Mutating a minibinder against a Marchantia polymorpha protein

The target was the Maintenance of Photosystem II under High light 2 C-terminal domain-containing protein from Marchantia polymorpha.

Target sequence: MPRFCLRLVSAAESIQKAVYELSKAGQALDSSDFSTASAVLGCNAWIVDVKAALSTVSKSAEEQNEADSFGTALASLQTAVSAKDTEGSKSAFVASASTLEKWSSLTGFSEQIKGL

Starting binder, 94 residues: DEDEEEDEELREFLEKFPQIVLRFYIERYRNGKDSKKYKELSGKYAESFSAKMRRFAELMKGLDSKSKEERKAYYAEMRALLEELEEIRRELEQ

A model of the two together, with the target as the first chain:
């Protein structure tokens, strides 16, 4: 079992956790399971941790702009899920996951996430 | 340390499994209007993904309390889940 110590988690672990949590949200949206989606996207440590990780790792303005776009998209996702807006939630999910993916490509973190 | 090899296999699974699932739902939600193939495979495999995610969560809950032999069975199941997901991903990319 992966051990997540929220205070000592590395940036890579925070980003990997975010990918996992978002994958759970994506699955929940496919069956309109807003109970599960809300549990994932509520006030959780993983959201704080991934935002901090993106802020810490981003060096260029382009990388920081993409990290900001992720935060905005994630907030939109949280709002849409809270409203039980299926189509809005799916749209915001794509935006959230795609910005994280693009950020990983810009920073080279997609290579590091794979490289264990 | 003997646990290092177990941790490495678990770490690899944890890295690959969620990435494949995340990419699956990105494409499922992004490409819905143009992809009869995507709708068929996504609808079929989305239920399977849900079952696999629930099974994954069950395995993770019990892992710390399991013996080394019991952990081997868990890793085998996790690997089977990953192999199935990899096959689904290949079909979606073709």
């Amino acid at each position: 079992m992966p051990r997540f110590c929220l205070r000592l988690v590395s940036a890579a672990e925070s980003i990997q956790k975010a990918v996992y949590e978002l994958s759970k949200a994506g699955q929940a949206l496919d069956s309109s399971d807003f109970s599960t989606a809300s549990a994932v996207l509520g006030c959780n440590a993983w959201i704080v941790d991934v935002k901090a990780a993106l802020s810490t790792v981003s060096k260029s303005a382009e990388e920081q702009n993409e990290a900001d776009s992720f935060g905005t998209a994630l907030a939109s996702l949280q709002t849409a899920v809270s409203a039980k807006d299926t189509e809005g939630s799916k749209s915001a999910f794509v935006a959230s996951a795609s910005t994280l993916e693009k950020w990983s490509s810009l920073t080279g973190f997609s290579e590091q996430i794979k490289g264990l | 340390d003997e646990d290092e090899e177990e941790d490495e296999e678990l770490r690899e699974f944890l890295e690959k499994f969620p990435q494949i699932v995340l990419r699956f739902y990105i494409e499922r939600y992004r490409n819905g209007k143009d992809s009869k193939k995507y709708k068929e495979l996504s609808g079929k495999y989305a239920e399977s993904f849900s079952a696999k995610m629930r099974r994954f969560a069950e395995l993770m809950k019990g892992l710390d309390s399991k013996s080394k032999e019991e952990r081997k069975a868990y890793y085998a199941e996790m690997r089977a889940l990953l192999e199935e997901l990899e096959e689904i991903r290949r079909e979606l990319e073709q």

All structures and mutation effects were inferred from computational predictions rather than measured.

1. The first candidate carried K16R and I26A in the binder's first helix, and it came out ahead of the starting design in the prediction. Binder I26 had rested against target A97, whereas alanine only grazed target F93, V94 and A97. Position 16 had no lasting contact before or after, but binder Q19 gained contacts with target V19 and K114, including a hydrogen bond to the latter's backbone. A smaller residue at 26 may have let the helix settle differently, though neither mutation was tested alone. This became the template, the best design so far and the base for further mutations.

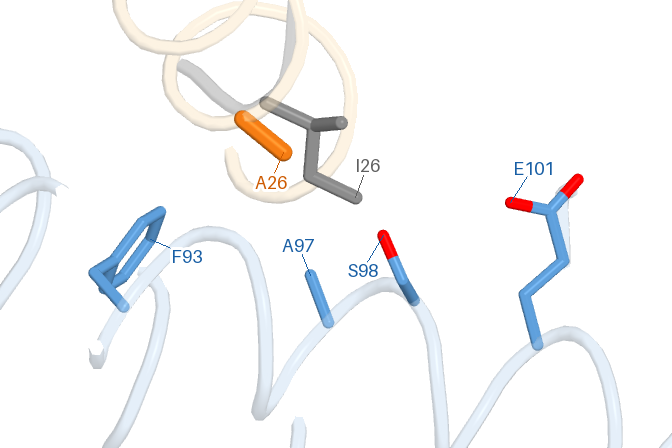
I26A near target F93, A97, S98 and E101, with the old side chain in gray, the new one in orange and target residues in blue. Here and below, any dashes link polar atoms that lie close in one sampled model; some don't hold up in repeat predictions, and the text doesn't count them.

2. E27V, also in the first helix, was favored by the calculation. Neither glutamate nor valine held a steady contact with the target, and two hydrogen bonds disappeared elsewhere, from binder R30 to target S98 and from binder S50 to target Q27. The contacts did not explain the gain. V27 was kept in the template.

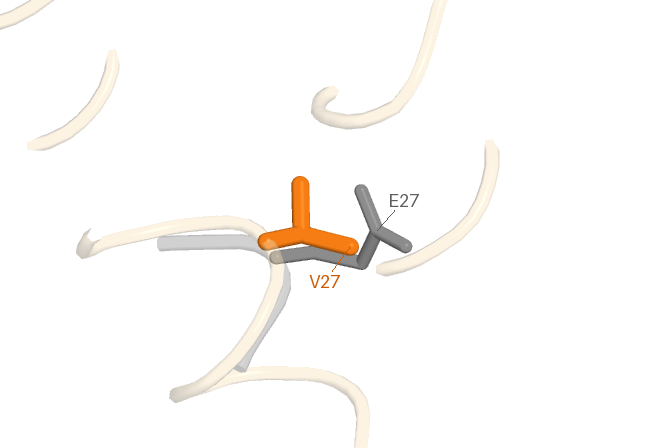
E27V, with no target residue close enough to be drawn.

3. With R30W in the loop after the first helix and A46Y in the second helix, predicted affinity was higher. Binder R30 had only brushed target V94, while tryptophan packed against it, a sensible match of nonpolar surfaces. Tyrosine at 46 lay against target D30 and hydrogen bonded to it, where alanine had hardly reached. Binder R28 meanwhile lost its packing against that aspartate. Either mutation could have supplied the benefit, and both entered the template.

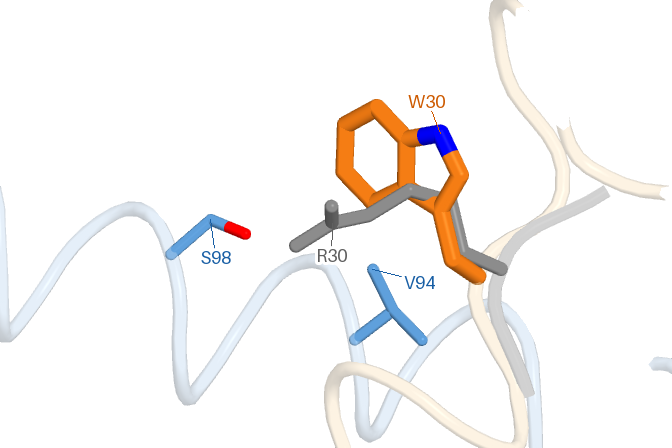
R30W beside target V94 and S98.

4. Y25M, in the first helix, made the modelled interaction far weaker. The binder's tyrosine had covered target G26, Q27, D30 and F93. Methionine instead touched target V19 and F93 in a shifted pose, and binder E15 and Q19 lost their hydrogen bonds to target Q16 and G115. A flexible chain probably could not replace the broad ring that helped position the helix. The template kept Y25.

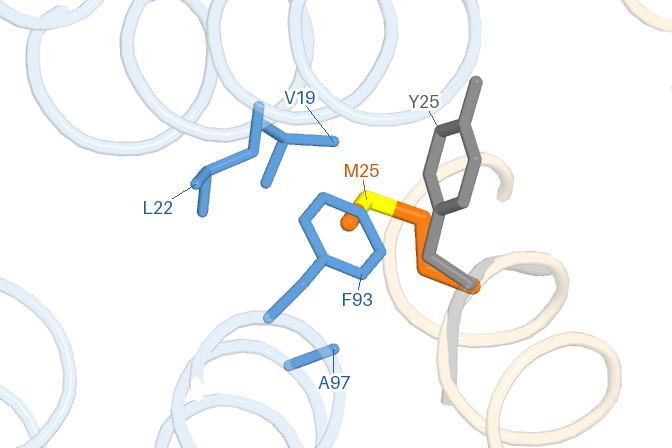
Y25M with target V19, L22, F93 and A97, the old binder laid onto the new pose.

5. Pairing E15A with A26N, both in the first helix, put the candidate far behind in the prediction. Binder E15 had packed against target Q16 and hydrogen bonded to it. The binder now sat in a different pose, with the backbone of A15 bonded to target S104. N26 pressed on target V94 and A97, which alanine had only skimmed. Placing a polar amide on this nonpolar patch may have been costly, but its effect could not be separated from that of E15A. Neither was kept.

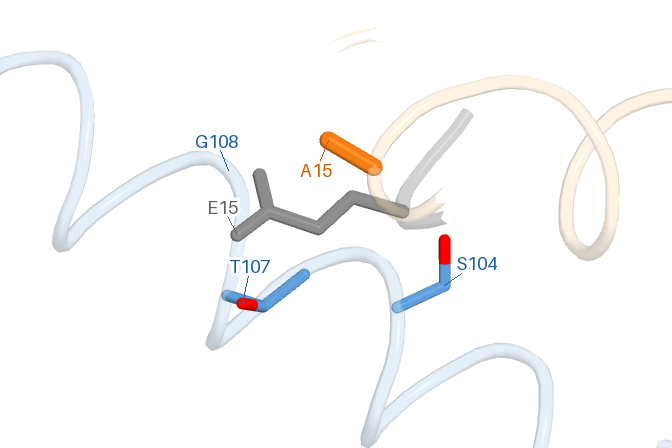
E15A with target S104, T107 and G108, the old binder laid onto the new pose.

6. E15N left predicted affinity about the same. Asparagine preserved the hydrogen bond to target Q16, gave up the packing against it and added a bond to the backbone of target K114. Binder Q19 also picked up target V19 and the K114 backbone. A neutral polar residue apparently served as well as an acid here, and the added contacts brought no clear advantage. The template stayed as it was.

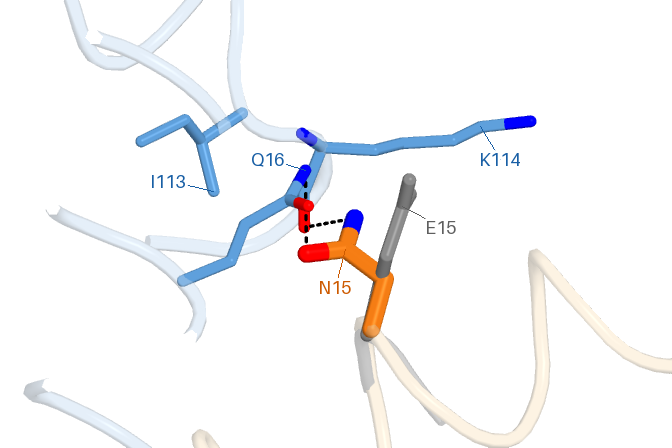
E15N beside target Q16, I113 and K114.

7. The calculation strongly disfavored R23N, a single mutation in the first helix. Binder R23 had formed a salt bridge with target E101, and with asparagine the binder could no longer be placed reliably. Being short and uncharged, asparagine offered neither the reach nor the charge of arginine, which suggested that this pairing was an important anchor. R23 stayed.

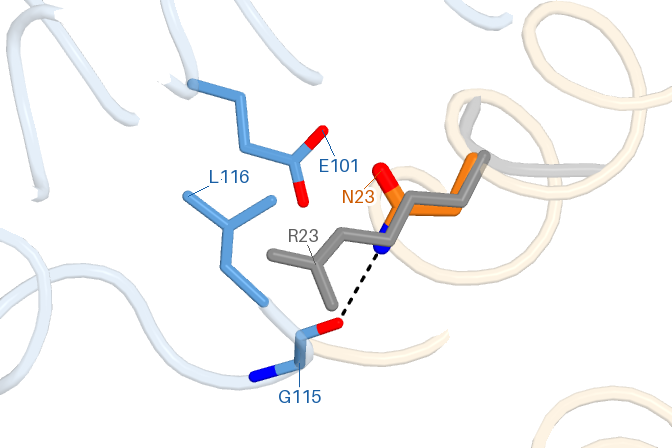
R23N with target E101, G115 and L116.

8. L22I and Y29H, both in the first helix, gave a much lower predicted affinity. Binder L22 had nestled among target V19, L22, F93 and A97. Binder Y29 had lain against target G26, L29, D30, K90 and F93 while hydrogen bonding to the backbones of G26 and D30. The candidate had no dependable pose from which to read new contacts. Isoleucine's branching near the backbone and histidine's smaller, more polar ring were both plausible causes, and both mutations were dropped.

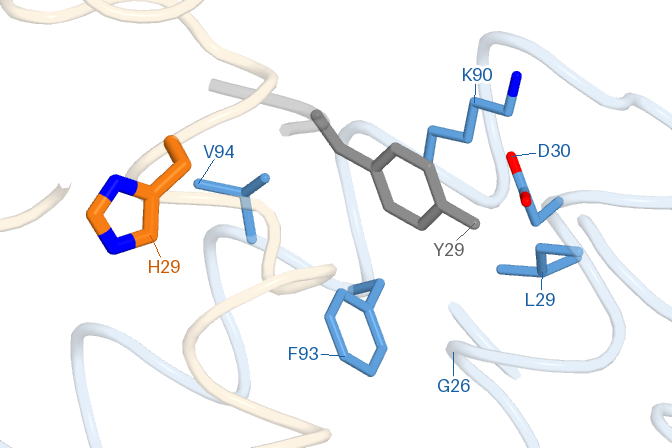
Y29H with target G26, L29, D30, K90 and F93, the variant laid onto the earlier design's pose.

9. A candidate combining E15S, A26M and Y29E fell far behind the template in the prediction. Its position on the target was uncertain. Glutamate at 29 removed the aromatic ring and would have brought a negative charge near target D30. Methionine might also have crowded target F93, V94 and A97, and serine might have fallen short of target Q16. These possibilities could not be told apart, and the template was unchanged.

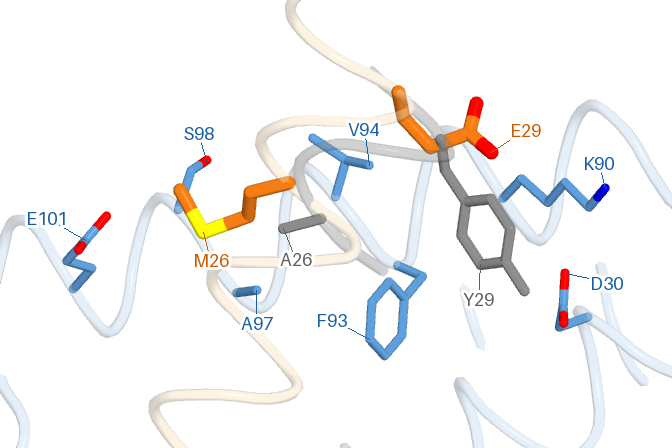
Y29E and A26M with target D30, K90, F93, V94 and A97.

10. The modelled interaction got much weaker with E15I, Q19N and A26L. Isoleucine at 15 lost the hold on target Q16. Binder Q19 had contacted target G115 and L116, but the shorter asparagine merely grazed target S104. In the shifted pose, L26 sat against target V19, L22, F93 and A97, the very patch that binder L22 occupied in the template. The new leucine may have competed for that site, although the lost polar contacts could also have let the helix slide. None was retained.

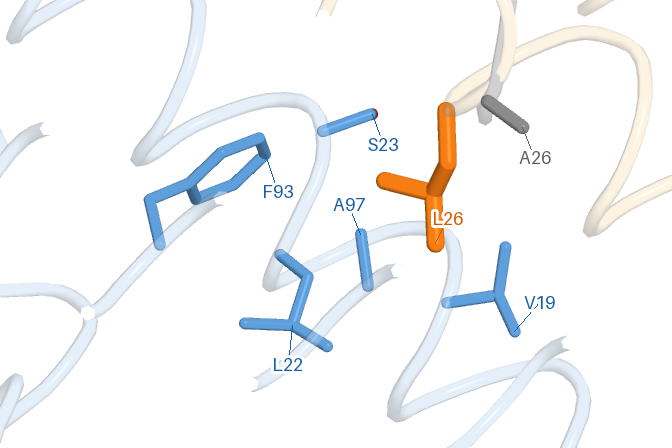
A26L with target V19, L22, S23, F93 and A97, the old binder laid onto the new pose.

11. L22K together with A26G was heavily disfavored by the calculation. No trustworthy binding arrangement emerged. Lysine would have put a charge into the hydrophobic patch around target F93 and A97, where leucine had fitted. Glycine removed alanine's light contact with the same region and could have loosened the binder's helix. Either might have accounted for the loss, and the template kept L22 and A26.

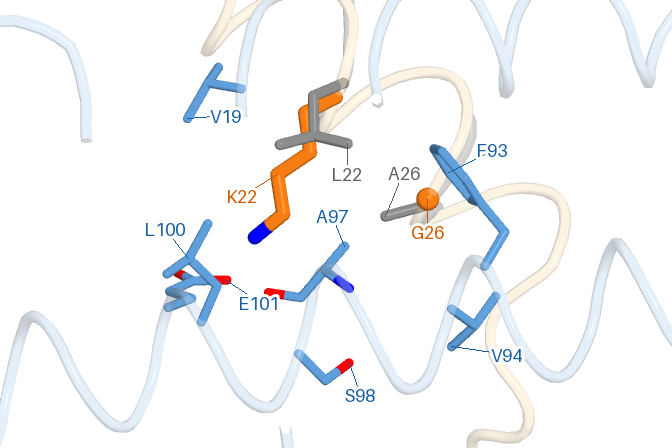
L22K and A26G with target V19, F93, V94 and A97, the variant laid onto the earlier design's pose.

12. Predicted affinity was far lower for L22R, Y25R and N31E. The arginines replaced two binder residues that had packed around target F93, and the glutamate replaced a loop asparagine that had hydrogen bonded to target S91. The binder's placement was too uncertain to assign new contacts. Burying charges on a largely nonpolar surface was a likely penalty, though the loop mutation may have contributed. All were discarded.

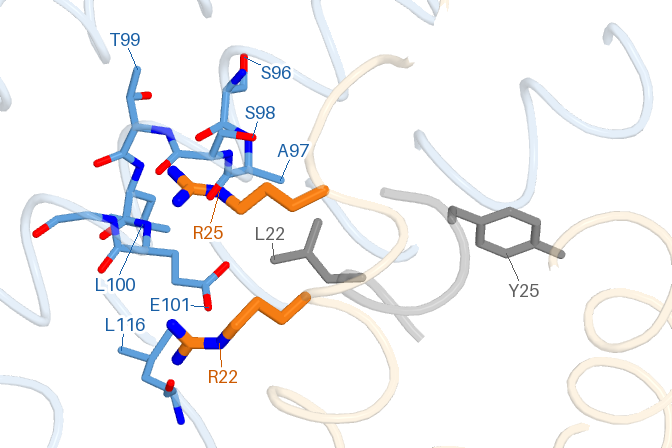
Y25R and L22R with target A97, L100, E101 and L116, the variant laid onto the earlier design's pose.

13. A26V and the second-helix mutation M53L came out about level with the template in the prediction. Like alanine, valine made only glancing contact with target F93, V94 and A97, and it also brushed target S98. Leucine lay against target Q27 as methionine had. Binder Q19 gained contacts with target V19 and K114, and binder L22 with target S23. Both mutated sites seemed to tolerate a modest nonpolar swap, but the template was not replaced.

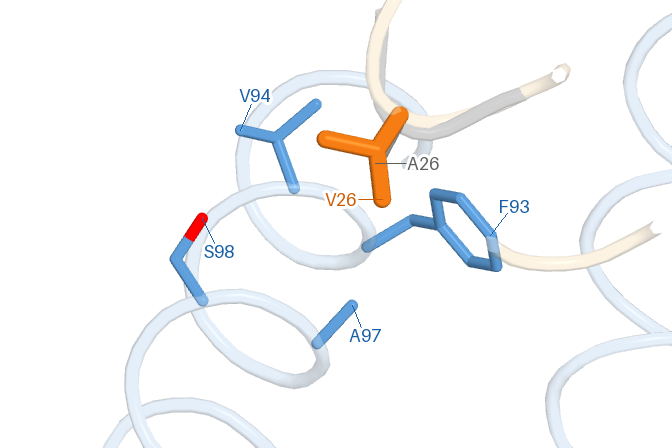
A26V beside target F93, V94, A97 and S98.

14. Y29F weakened the modelled interaction. Phenylalanine kept the ring's contacts with target G26, L29, D30, K90 and F93, but without a hydroxyl the hydrogen bonds to the G26 and D30 backbones were gone. Elsewhere, binder R28 gained packing against target D30, while binder Q19 lost its bond to target G115 and its contact with L116. Since only the hydroxyl had been removed, the result suggested that it contributed beyond the ring's packing. Y29 stayed in the template.

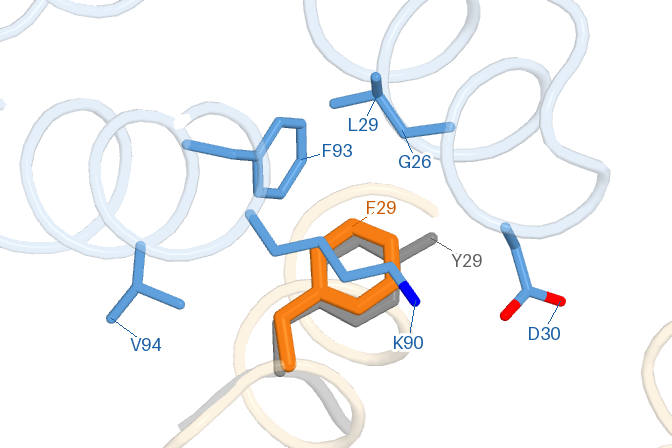
Y29F with target G26, L29, D30, K90 and F93.

15. The candidate with Y25R, R28E and W30Y ended up far behind in the prediction. It could not be positioned with any certainty. R28E reversed the charge of a binder residue that had formed a salt bridge with target D30, plausibly turning attraction into repulsion. Y25R again removed the ring lying over target G26 and F93, and W30Y offered target V94 a smaller aromatic surface. No single mutation could be blamed, and none was carried forward.

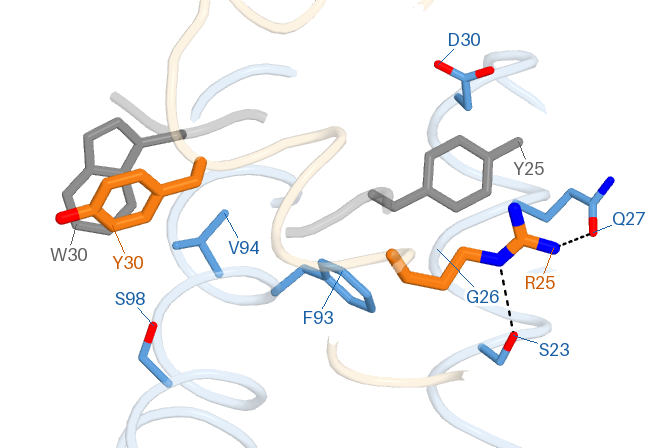
Y25R and W30Y with target G26, Q27, D30, F93 and V94.

16. Y46N sharply lowered predicted affinity. Where the binder's tyrosine had packed against target D30 and hydrogen bonded to it, asparagine scarcely reached it. The pose shifted, and binder Q19 lost its contacts with target G115 and L116. Alanine had made equally little contact in earlier templates, so the missing bond was probably not the whole explanation. Asparagine's polarity or poor helix-forming tendency may have disturbed the second helix. The template kept Y46.

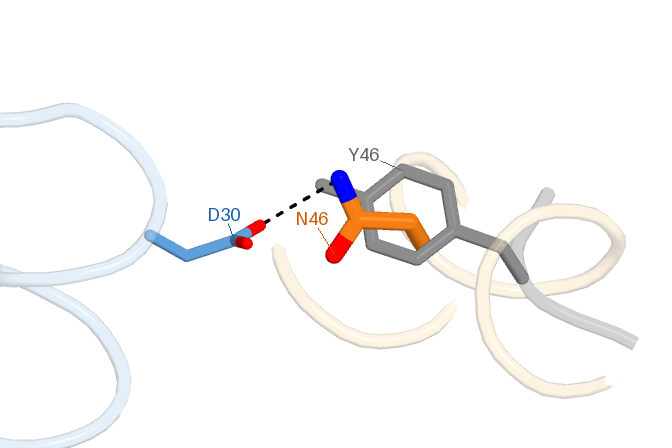
Y46N beside target D30.

17. E15N, P18N and Y46L together were favored by the calculation. Binder N15 traded glutamate's hydrogen bond to target Q16 for one to the K114 backbone, and packed against target Q16 and G115. N18 kept proline's contacts with target V19 and Y20, and restoring a backbone NH may have relaxed the first helix. Binder E12 now touched target K114, and binder R16 took over from Q19 at target G115, forming a backbone-to-backbone hydrogen bond. L46 made only faint contact with target D30, so the tyrosine's bond was dispensable in this setting. E15N alone had changed little, which pointed to the other mutations or to the combination. All three were kept.

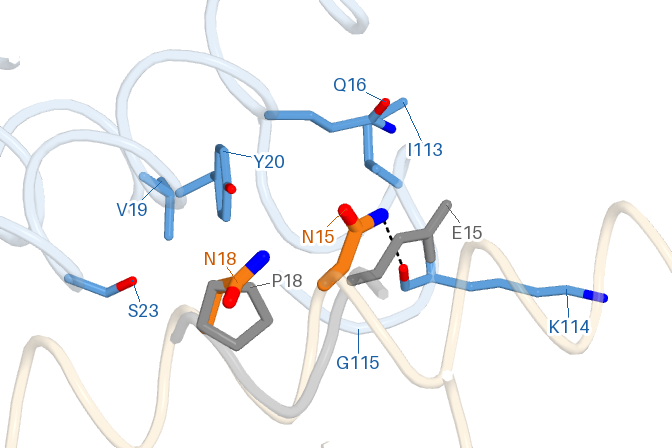
E15N and P18N with target Q16, V19, Y20, K114 and G115.

Candidate 17 was the best design overall, far ahead of the start in the prediction and with a confidently modelled interface. It carried E15N, K16R, P18N, I26A, E27V, R30W and A46L.

Final sequence: DEDEEEDEELREFLNRFNQIVLRFYAVRYWNGKDSKKYKELSGKYLESFSAKMRRFAELMKGLDSKSKEERKAYYAEMRALLEELEEIRRELEQ

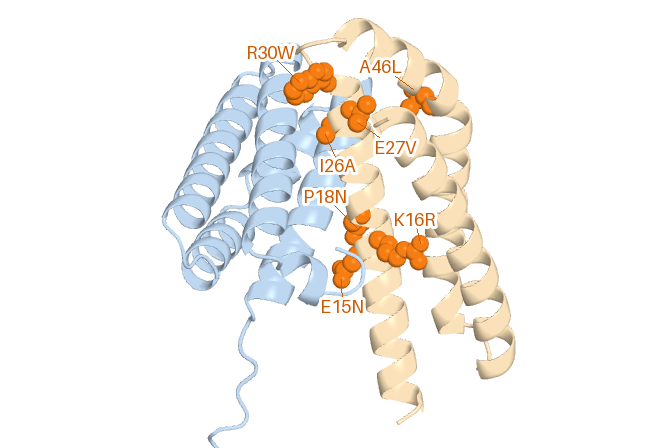
The whole final complex, with the target in pale blue, the binder in pale orange and side chains that differ from the start as orange spheres.

For this target, the predictions favored a binder helix presenting L22, Y25 and Y29 to the surface around target F93. That meant leucine at 22 for the hydrophobic patch, a broad aromatic ring at 25, and tyrosine at 29 with its hydroxyl reaching the target backbone. Binder R23 and R28 flanked this core, pairing with target E101 and D30. Single mutations supported the roles of binder R23, Y25 and Y29, while the evidence for L22 and R28 came only from combinations.

Around the core, the calculation favored a small nonpolar residue at binder position 26, either alanine or valine, and accepted glutamate or asparagine at 15 for hydrogen bonding near target Q16 and K114. Methionine and leucine served about equally at binder position 53. Binder N18, W30 and tyrosine or leucine at 46 appeared in favored combinations, and V27 helped without a steady target contact. The predictions argued against asparagine at binder positions 23 and 46, methionine at 25 and removing the hydroxyl at 29. With less certainty about the individual causes, they also disfavored charged residues at 22, 25 or 29, an acid at 28, and glycine, asparagine, leucine or methionine at 26.